The surface to be covered is mostly helical: a greasy strip of leucines, methionines and a valine, dotted with small polar residues, edged by acidic ones and an arginine, and flanked by the chain's start and a short loop. It belongs to a DUF1844 domain-containing protein from unclassified Candidatus Omnitrophota. The binder is a nanobody, which reaches its target mainly through three loops, CDR1, CDR2 and CDR3. Each verdict below comes from scoring the interface in a predicted structure, so structures and outcomes alike are computed, not measured.

Target: MEASFSLFITGLMMEALLSLGELEHPVTHKKESNFQHAKLLIDTLEMLHKKTRNNLSKDEEEALNSVLYDLRMRFVSKVSEGDNK
Starting nanobody: QVQLVESGGGLVQAGGSLRLSCAVSGRTSSIIPVGWFRQAPGKEREFVATIFWSVPIRLYADSVKGRFTISRDTAKNMVFLQMNSLKIEDTALYYCAVIVRYTGNYFDDPAYYDYWGQGTQVTVSS

Predicted starting complex, target first:
């Protein structure tokens, strides 16, 4: 597999999904959350979006925008679940 | 759990085309990437392509890039592999698989895929 921008951002996306409790941990097989770390990963992707402005292909731009949108929606949903006890 | 069923394999001449389908059923909220792998006789299972369910990201092995296209129909819970310009070297048993655990970005390693189909045979003749 060749290194690419899309492959790189999927790595960050997967770590954010883990921190949001969307994926099982590979050792414990449990879904656990760290919303502070999830926010840092989402903010990192936003920083990358700004740093790469006008330097992404159409496909790369669409991928990054979709990842940011998906993670932001999940973050809001997960934080709301934690508040509704 | 997740079940996967491949279909669409067959015999085709070199230069021809086939379209494989993967029906995915079961727990849907845990399915992030869906991948295609293949195994030729006497060889290890190798990566072909991966598509992410919720975002428009597609990854391909170098050997199939430009010839194969992975796609999905989320309403039908289906993943497809369009295979064009087929070569004799593409002859293999083709499997679809899913990841439900954190794996980093090892989407080309079969050891990190959690659920597998039984496979569909593709045979390319000269």
């Amino acid at each position: 597999m060749e290194a690419s921008f899309s492959l790189f951002i999927t790595g960050l996306m997967m770590e954010a999904l883990l921190s949001l409790g969307e994926l099982e941990h590979p050792v414990t097989h449990k879904k656990e959350s760290n919303f502070q770390h999830a926010k840092l990963l989402i903010d990192t992707l936003e920083m990358l979006h700004k740093k790469t402005r006008n330097n992404l292909s159409k496909d790369e731009e669409e991928a990054l925008n979709s990842v940011l949108y998906d993670l932001r929606m999940r973050f809001v949903s997960k934080v709301s679940e934690g508040d509704n006890k | 759990q997740v079940q996967l069923v491949e279909s669409g394999g067959g015999l085709v001449q070199a230069g021809g085309s086939l379209r494989l389908s993967c029906a995915v059923s079961g727990r849907t909220s845990s399915i992030i990437p869906v991948g295609w792998f293949r195994q030729a006789p006497g060889k290890e299972r190798e990566f072909v392509a991966t598509i992410f369910w919720s975002v428009p990201i597609r990854l391909y092995a170098d050997s199939v890039k430009g010839r194969f296209t992975i796609s999905r129909d989320t309403a039908k819970n289906m993943v497809f592999l369009q295979m064009n310009s087929l070569k004799i070297e593409d002859t293999a048993l083709y499997y679809c698989a899913v990841i439900v655990r954190y794996t980093g970005n090892y989407f080309d390693d079969p050891a990190y895929y959690d659920y597998w189909g039984q496979g569909t045979q593709v045979t390319v003749s000269s």

Residues are numbered straight along each chain. In the starting model, the nanobody's CDR2 lies over the target's Thr10, Met13, Ser66 and Val67, while Tyr102 in CDR3 sits among the target's Met14, Glu15, Leu18 and Pro26. This design is the first parent. A mutant predicted to bind better becomes the next parent; otherwise the parent stays. Try to answer each question before reading on.

Q: Does Pro56Leu/Arg101Lys/Thr103Val leave the binder's predicted affinity intact?
A: No, predicted affinity increases, and all three mutations carry forward. In CDR2, Pro56 packs against the target's Glu62 and Ser66; Leu56 keeps Ser66 and adds a hydrogen bond to it from its own backbone. In CDR3, Lys101 gives up Arg101's packing on target Glu24, and Val103 grazes target Met14 much as Thr103 does. Nearby, binder Tyr102 gains a hydrogen bond to target Glu15. The new bonds may help, but the mutations arrive together, so none can claim the gain.

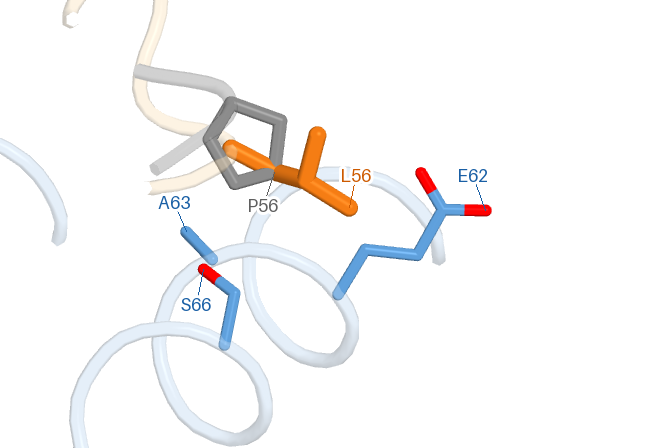
Pro56Leu, with the old side chain in gray, the new one in orange and target residues Glu62, Ala63 and Ser66 in blue. In every panel, a dashed line is a polar contact in that particular model; only those that persist from model to model count as bonds in the text.

Q: Should I expect Lys101Arg to boost binding?
A: No, expect no real change in the prediction, so the parent keeps Lys101. This mutation restores the original CDR3 residue on its own. Lysine and arginine both make only a glancing contact with the target's Met14. Both are also long and positively charged, which probably explains why the swap matters so little.

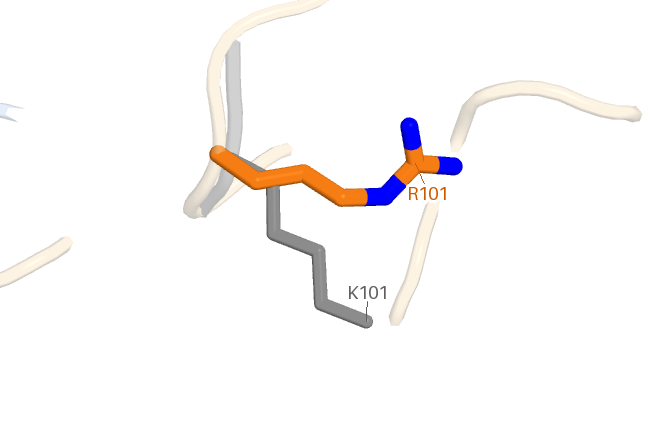
Lys101Arg, with no target residue close enough to be drawn.

Q: Claim: the Ser54Arg/Leu56Pro/Ile57Asn mutant is a better predicted binder than the parent. Agree or disagree?
A: Disagree; it is predicted to bind far worse, and the parent stands. All three positions are in CDR2. Ser54 only brushes the target's Asp70 and Arg74, whereas Arg54 packs against Arg74, a residue of the same charge. Pro56 still packs on target Ser66 but loses the backbone hydrogen bond. Asn57 bonds to target Thr10 and keeps Ala63, yet gives up Met13 and Val67. A polar side chain is likely a poor match for that greasy patch, though the three effects can't be separated.

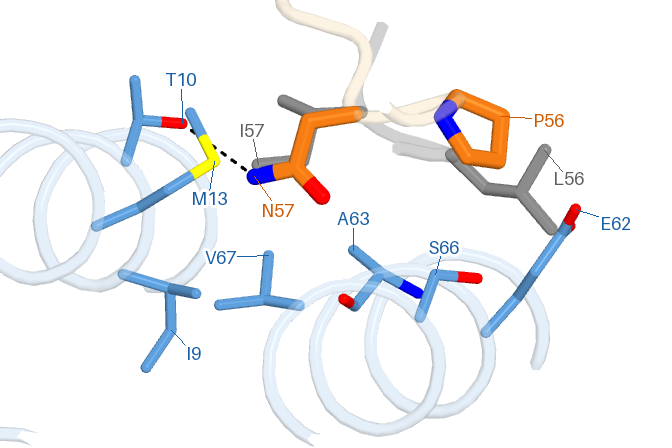
Ile57Asn and Leu56Pro, with target residues Ile9, Thr10, Met13, Glu62, Ala63, Ser66 and Val67.

Q: Briefly: Ile57Met/Tyr102Val/Asn105Phe and predicted binding?
A: Impairs it, by a large margin; the parent is unchanged. In the parent, CDR2's Ile57 packs on target Thr10, Met13, Ala63 and Val67. In CDR3, Tyr102 fills a pocket of contacts from Met14 to Pro26 and bonds to Glu15, while Asn105's side chain bonds to the target's backbone at Leu7 and Gly11. The mutant's placement is too uncertain to read any replacement contacts. One plausible cost is that phenylalanine's side chain cannot make asparagine's hydrogen bonds, but the other two mutations may contribute.

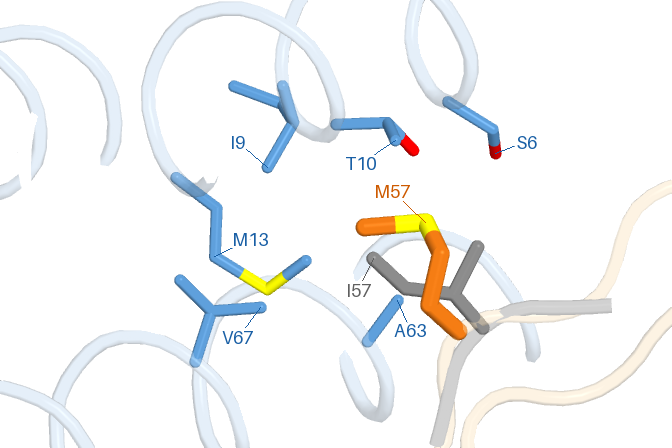
Ile57Met, with target residues Ser6, Ile9, Thr10, Met13, Ala63 and Val67.

Q: Does Leu59Pro/Phe107Glu/Asp108Tyr leave the predicted affinity intact?
A: No, predicted affinity drops sharply, so nothing is carried forward. In the parent, CDR2's Leu59 packs on target Met1, Ser6 and Leu7. In CDR3, Phe107 lies against Thr10 and Met14, and Asp108's side chain bonds to the backbone of Met1. The model of the mutant is not trustworthy enough to show what takes their place. Glu107 would bring a negative charge to a spot where an uncharged ring had been, a likely but unproven part of the loss.

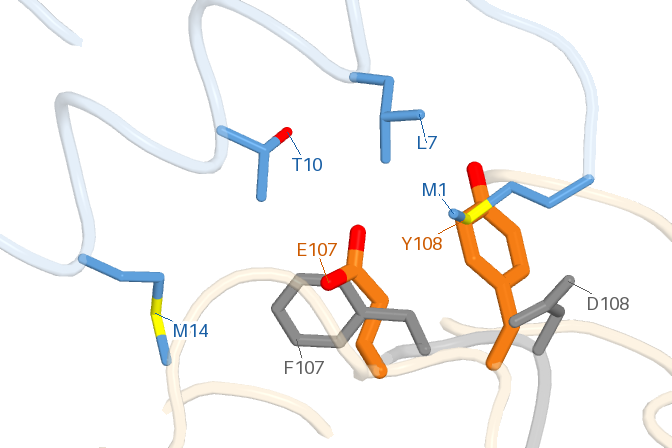
Phe107Glu and Asp108Tyr, with target residues Met1, Leu7, Thr10 and Met14.

Q: Should I expect Phe52Tyr/Ile57Phe/Leu59Ala to boost binding?
A: No, expect a steep predicted decline; the parent remains. These CDR2 residues form a greasy row in the parent: Phe52 on target Thr10 and Met13, Ile57 on those two plus Ala63 and Val67, and Leu59 on Met1, Ser6 and Leu7. The mutant has no reliable docked arrangement, so its new contacts are unknown. Alanine is much smaller than leucine and may leave Leu59's space underfilled, but the other mutations could matter as much.

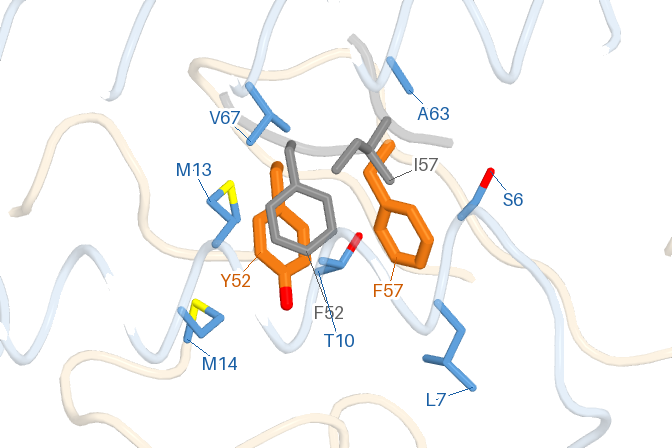
Ile57Phe and Phe52Tyr, with target residues Ser6, Leu7, Thr10, Met13, Met14, Ala63 and Val67.

Q: Claim: the Ile32Phe mutant is a better predicted binder than the parent. Agree or disagree?
A: Disagree; it's about equal, so the parent keeps Ile32. This CDR1 residue packs on the target's Met14 and Leu23, and Phe32 holds on to Leu23 alone. Elsewhere, binder Arg58 gains a salt bridge with target Asp59, while Tyr102 loses its contacts with Glu15. Gains and losses may roughly cancel, and both side chains are hydrophobic.

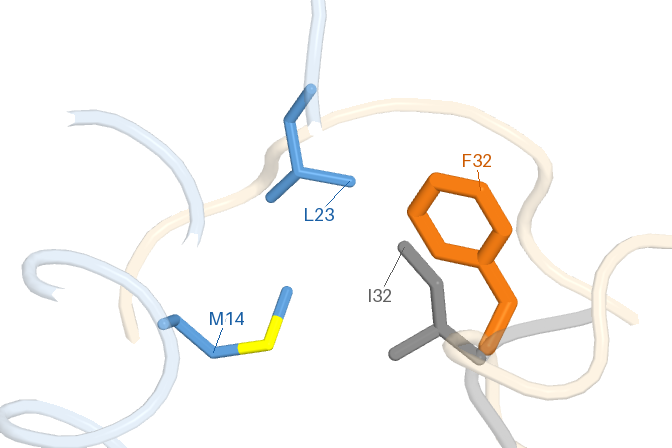
Ile32Phe, with target residues Met14 and Leu23.

Q: Briefly: Phe52Leu/Val55Met/Leu59Tyr and predicted binding?
A: Impairs it, and heavily; the parent holds. All three mutations fall in CDR2. Phe52 packs on target Thr10 and Met13, Val55 on Met13, Ser66, Val67 and Asp70, and Leu59 on Met1, Ser6 and Leu7. The mutant's binding mode can't be read with confidence. Methionine and tyrosine are larger than the residues they replace, so crowding is a possible cause, though Phe52Leu instead removes an aromatic ring.

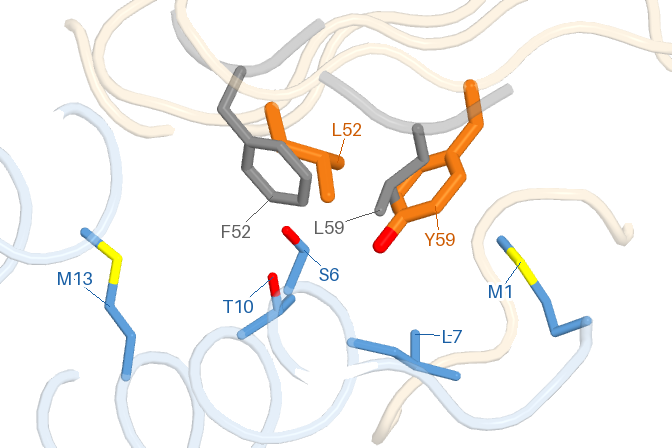
Leu59Tyr and Phe52Leu, with target residues Met1, Ser6, Leu7, Thr10 and Met13.

Q: Does Pro33Ala/Phe107Tyr leave the predicted affinity intact?
A: No, predicted affinity increases, and both mutations join the parent. CDR1's residue 33 has no lasting contact with the target before or after. In CDR3, Tyr107 keeps target Thr10, picks up Leu7 and drops Met14. Binder Ile57 and Tyr102 also lose some packing. The contacts don't account for the gain, nor do they show which mutation brings it.

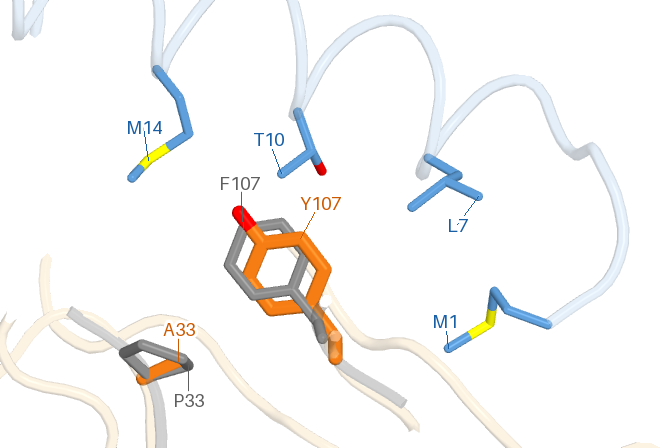
Phe107Tyr and Pro33Ala, with target residues Met1, Leu7, Thr10 and Met14.

Q: Should I expect Arg58Lys/Tyr102Gln/Asp108Asn to boost binding?
A: No, expect a predicted decline; the parent stays. In CDR2, Lys58 loses Arg58's salt bridge with target Glu62. In CDR3, Gln102 still packs on target Met14 and Pro26 and reaches Leu23, but loses Leu18 and the bond to Glu15. Asn108 packs on target Met1 without Asp108's hydrogen bond to its backbone. Losing several polar links at once probably hurts, and no single loss can be blamed.

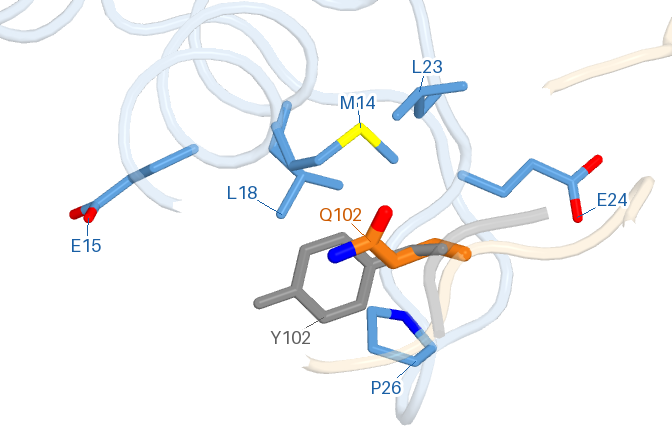
Tyr102Gln, with target residues Met14, Glu15, Leu18, Leu23, Glu24 and Pro26.

Q: Claim: the Val55Ile/Asp108Ile mutant is a better predicted binder than the parent. Agree or disagree?
A: Disagree; it is predicted to bind far worse, and the parent is kept. CDR2's Val55 packs on target Met13, Ser66, Val67 and Asp70, while CDR3's Asp108 bonds through its side chain to the backbone of Met1. No dependable pose shows what the isoleucines do. Isoleucine's side chain can't form hydrogen bonds, so Met1 likely loses a partner, but Val55Ile is not cleared of blame.

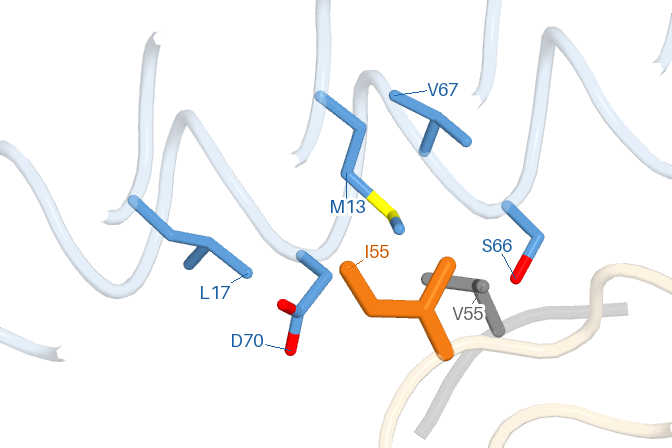
Val55Ile, with target residues Met13, Leu17, Ser66, Val67 and Asp70.

Q: Briefly: Ile57Leu/Leu59Phe/Tyr102Gln and predicted binding?
A: Impairs it, again by a large margin; the parent is unchanged. In CDR2, Leu57 touches more of the target than Ile57 does, adding Ser6, Ile9 and Ala63, and Phe59 keeps Leu59's contacts with Ser6 and Leu7. In CDR3, Gln102 only skims Met14 and Leu23, where Tyr102 packs firmly and bonds to Glu15. Losing the aromatic ring may be the main cost, though the trio can't be untangled.

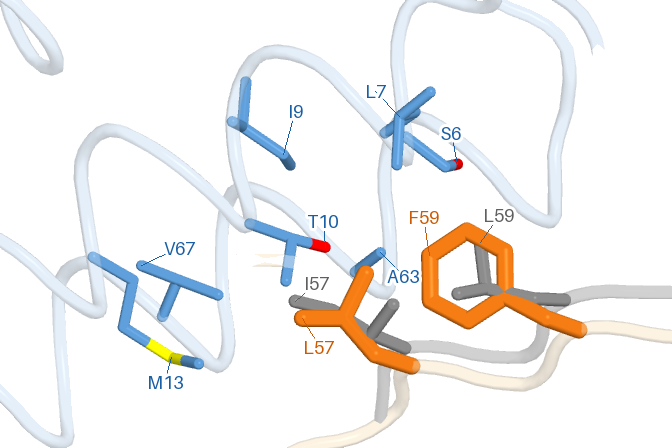
Ile57Leu and Leu59Phe, with target residues Ser6, Leu7, Ile9, Thr10, Met13, Ala63 and Val67.

Q: Does Val55Pro/Ile57Arg leave the predicted affinity intact?
A: No, predicted affinity drops steeply, so the parent remains. Both CDR2 residues face target Met13 and Val67; Val55 also meets Ser66 and Asp70, and Ile57 meets Thr10. The mutant's interface is too poorly defined to describe. A charged arginine is likely unwelcome beside Met13 and Val67, but Val55Pro may share the blame.

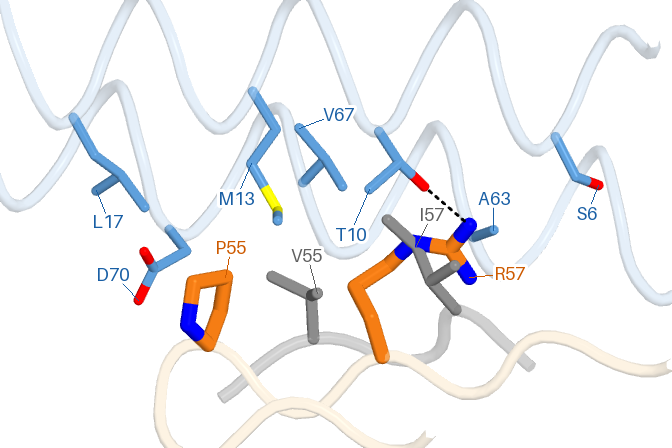
Ile57Arg and Val55Pro, with target residues Ser6, Thr10, Met13, Leu17, Ala63, Val67 and Asp70.

Q: Should I expect Ser54Gly/Val55Thr/Tyr107Asn to boost binding?
A: No, expect a large predicted decline; the parent stands. In CDR2, Ser54 just grazes target Asp70 and Arg74, while Val55 packs on Met13, Ser66, Val67 and Asp70. In CDR3, Tyr107 packs on Leu7 and Thr10. What replaces these contacts is unclear, because the mutant is not confidently placed. Threonine and asparagine are more polar than valine and tyrosine, which may weaken greasy packing; the separate shares are unknown.

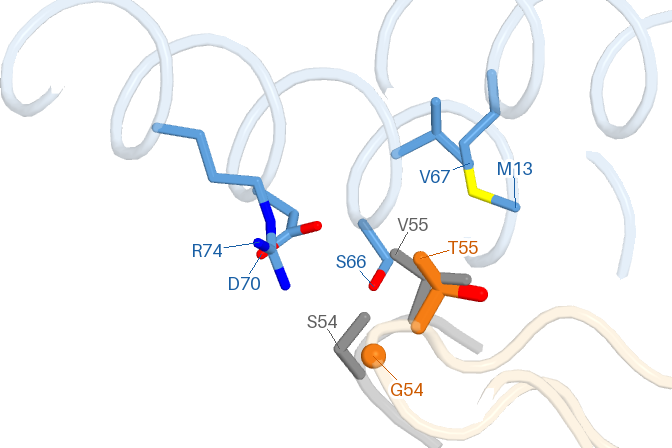
Val55Thr and Ser54Gly, with target residues Met13, Ser66, Val67, Asp70 and Arg74.

Q: Claim: the Tyr107Ile mutant is a better predicted binder than the parent. Agree or disagree?
A: Agree, it is predicted to bind better, and Ile107 enters the parent. This is a lone CDR3 mutation, so the gain is its own. Ile107 keeps target Thr10 but lets go of Leu7, while binder Tyr102 regains packing on Glu15 and Ile32 loses Met14. The contact changes are mixed and don't clearly explain the result.

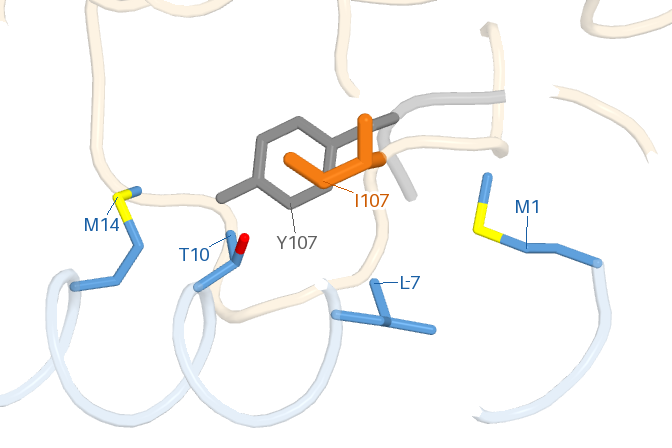
Tyr107Ile, with target residues Met1, Leu7, Thr10 and Met14.

Q: Briefly: Tyr102Val/Asp108Glu and predicted binding?
A: Impairs it badly; the parent keeps both CDR3 residues. Tyr102 packs on target Met14, Glu15, Leu18, Leu23 and Pro26 and bonds to Glu15. Val102 offers only light touches to Leu18, Glu24 and Pro26. Glu108, by contrast, retains Asp108's packing and hydrogen bond at Met1. The small, nonaromatic valine is therefore the likelier culprit, though this pair doesn't prove it.

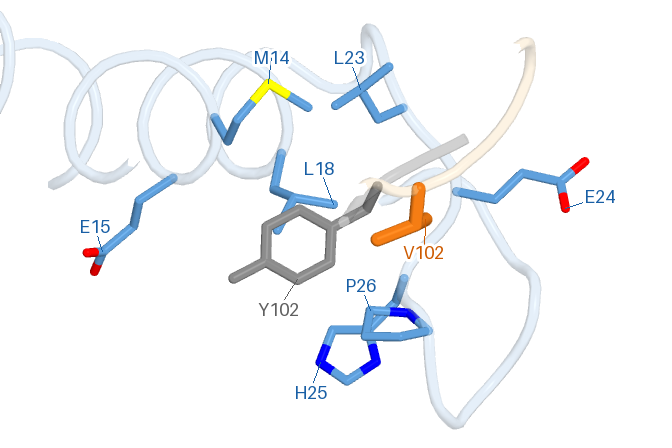
Tyr102Val, with target residues Met14, Glu15, Leu18, Leu23, Glu24, His25 and Pro26.

Q: Does Leu56Pro/Gly104Tyr leave the predicted affinity intact?
A: No, predicted affinity falls far below the parent's, so neither mutation is kept. In CDR2, Pro56 still packs on target Glu62 and Ser66 but lacks Leu56's backbone hydrogen bond to Ser66. In CDR3, Gly104 barely meets the target, while Tyr104 packs on Gly11 and Glu15. Even with these added contacts the mutant fares worse. The lost bond may matter, as may the bulk of tyrosine in place of glycine.

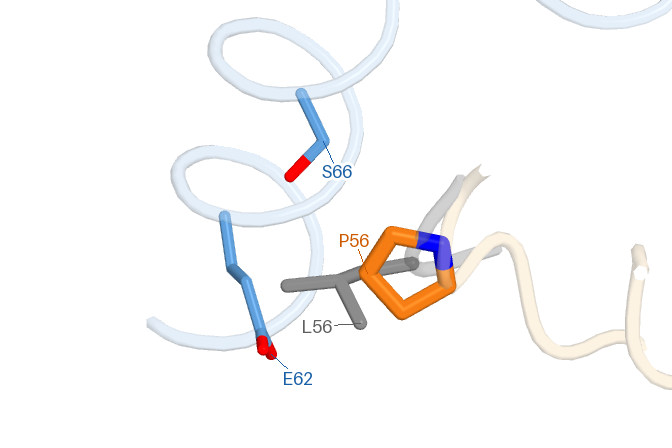
Leu56Pro, with target residues Glu62 and Ser66.

The best design overall is therefore the parent carrying Pro33Ala, Pro56Leu, Arg101Lys, Thr103Val and Phe107Ile. It is predicted to bind far better than the starting nanobody, with a confidently modelled interface.

Final nanobody: QVQLVESGGGLVQAGGSLRLSCAVSGRTSSIIAVGWFRQAPGKEREFVATIFWSVLIRLYADSVKGRFTISRDTAKNMVFLQMNSLKIEDTALYYCAVIVKYVGNYIDDPAYYDYWGQGTQVTVSS

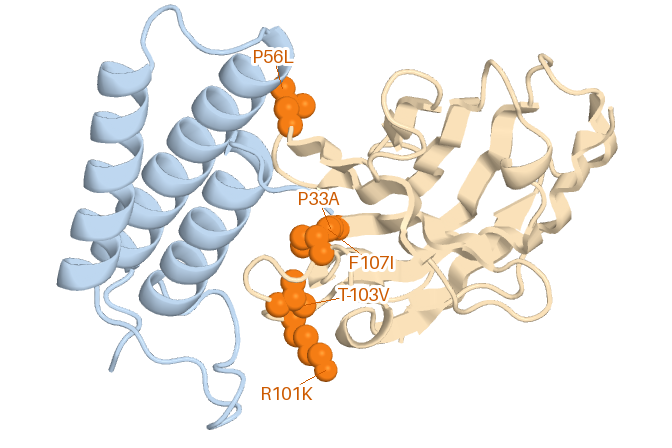
The whole final complex, with the target in pale blue, the binder in pale orange and the side chains that differ from the start as orange spheres.

Q: What does this target want from a binder?
A: The predictions favor a greasy CDR2 surface: Phe52, Val55, Ile57 and Leu59 against the target's Met13, Val67, Leu7 and their neighbors. Every replacement tried at these four positions, even a hydrophobic one, belongs to a mutant that fares far worse, but always alongside other mutations, so how strict each position is remains open. At 56, leucine with its backbone bond to Ser66 looks preferable to proline, again without an isolated test.

In CDR3, the predictions favor an aromatic, hydrogen-bonding Tyr102 among Met14, Glu15, Leu18, Leu23 and Pro26; valine and glutamine appear only in losing mutants. They also favor keeping Asn105 and Asp108, whose side chains can bond to the target's backbone. Position 107 has the clearest lesson: isoleucine beats tyrosine on its own, while glutamate and asparagine appear only in mutants that fare far worse. Some positions are forgiving: lysine or arginine serves at 101, and isoleucine or phenylalanine at 32.

What to avoid, as far as these predictions go, is charge or extra polarity in the greasy CDR2 row, positive charge at 54 near the target's Arg74, and the loss of Tyr102's ring. Counting contacts is not enough either, since some mutants gain contacts and still fare worse.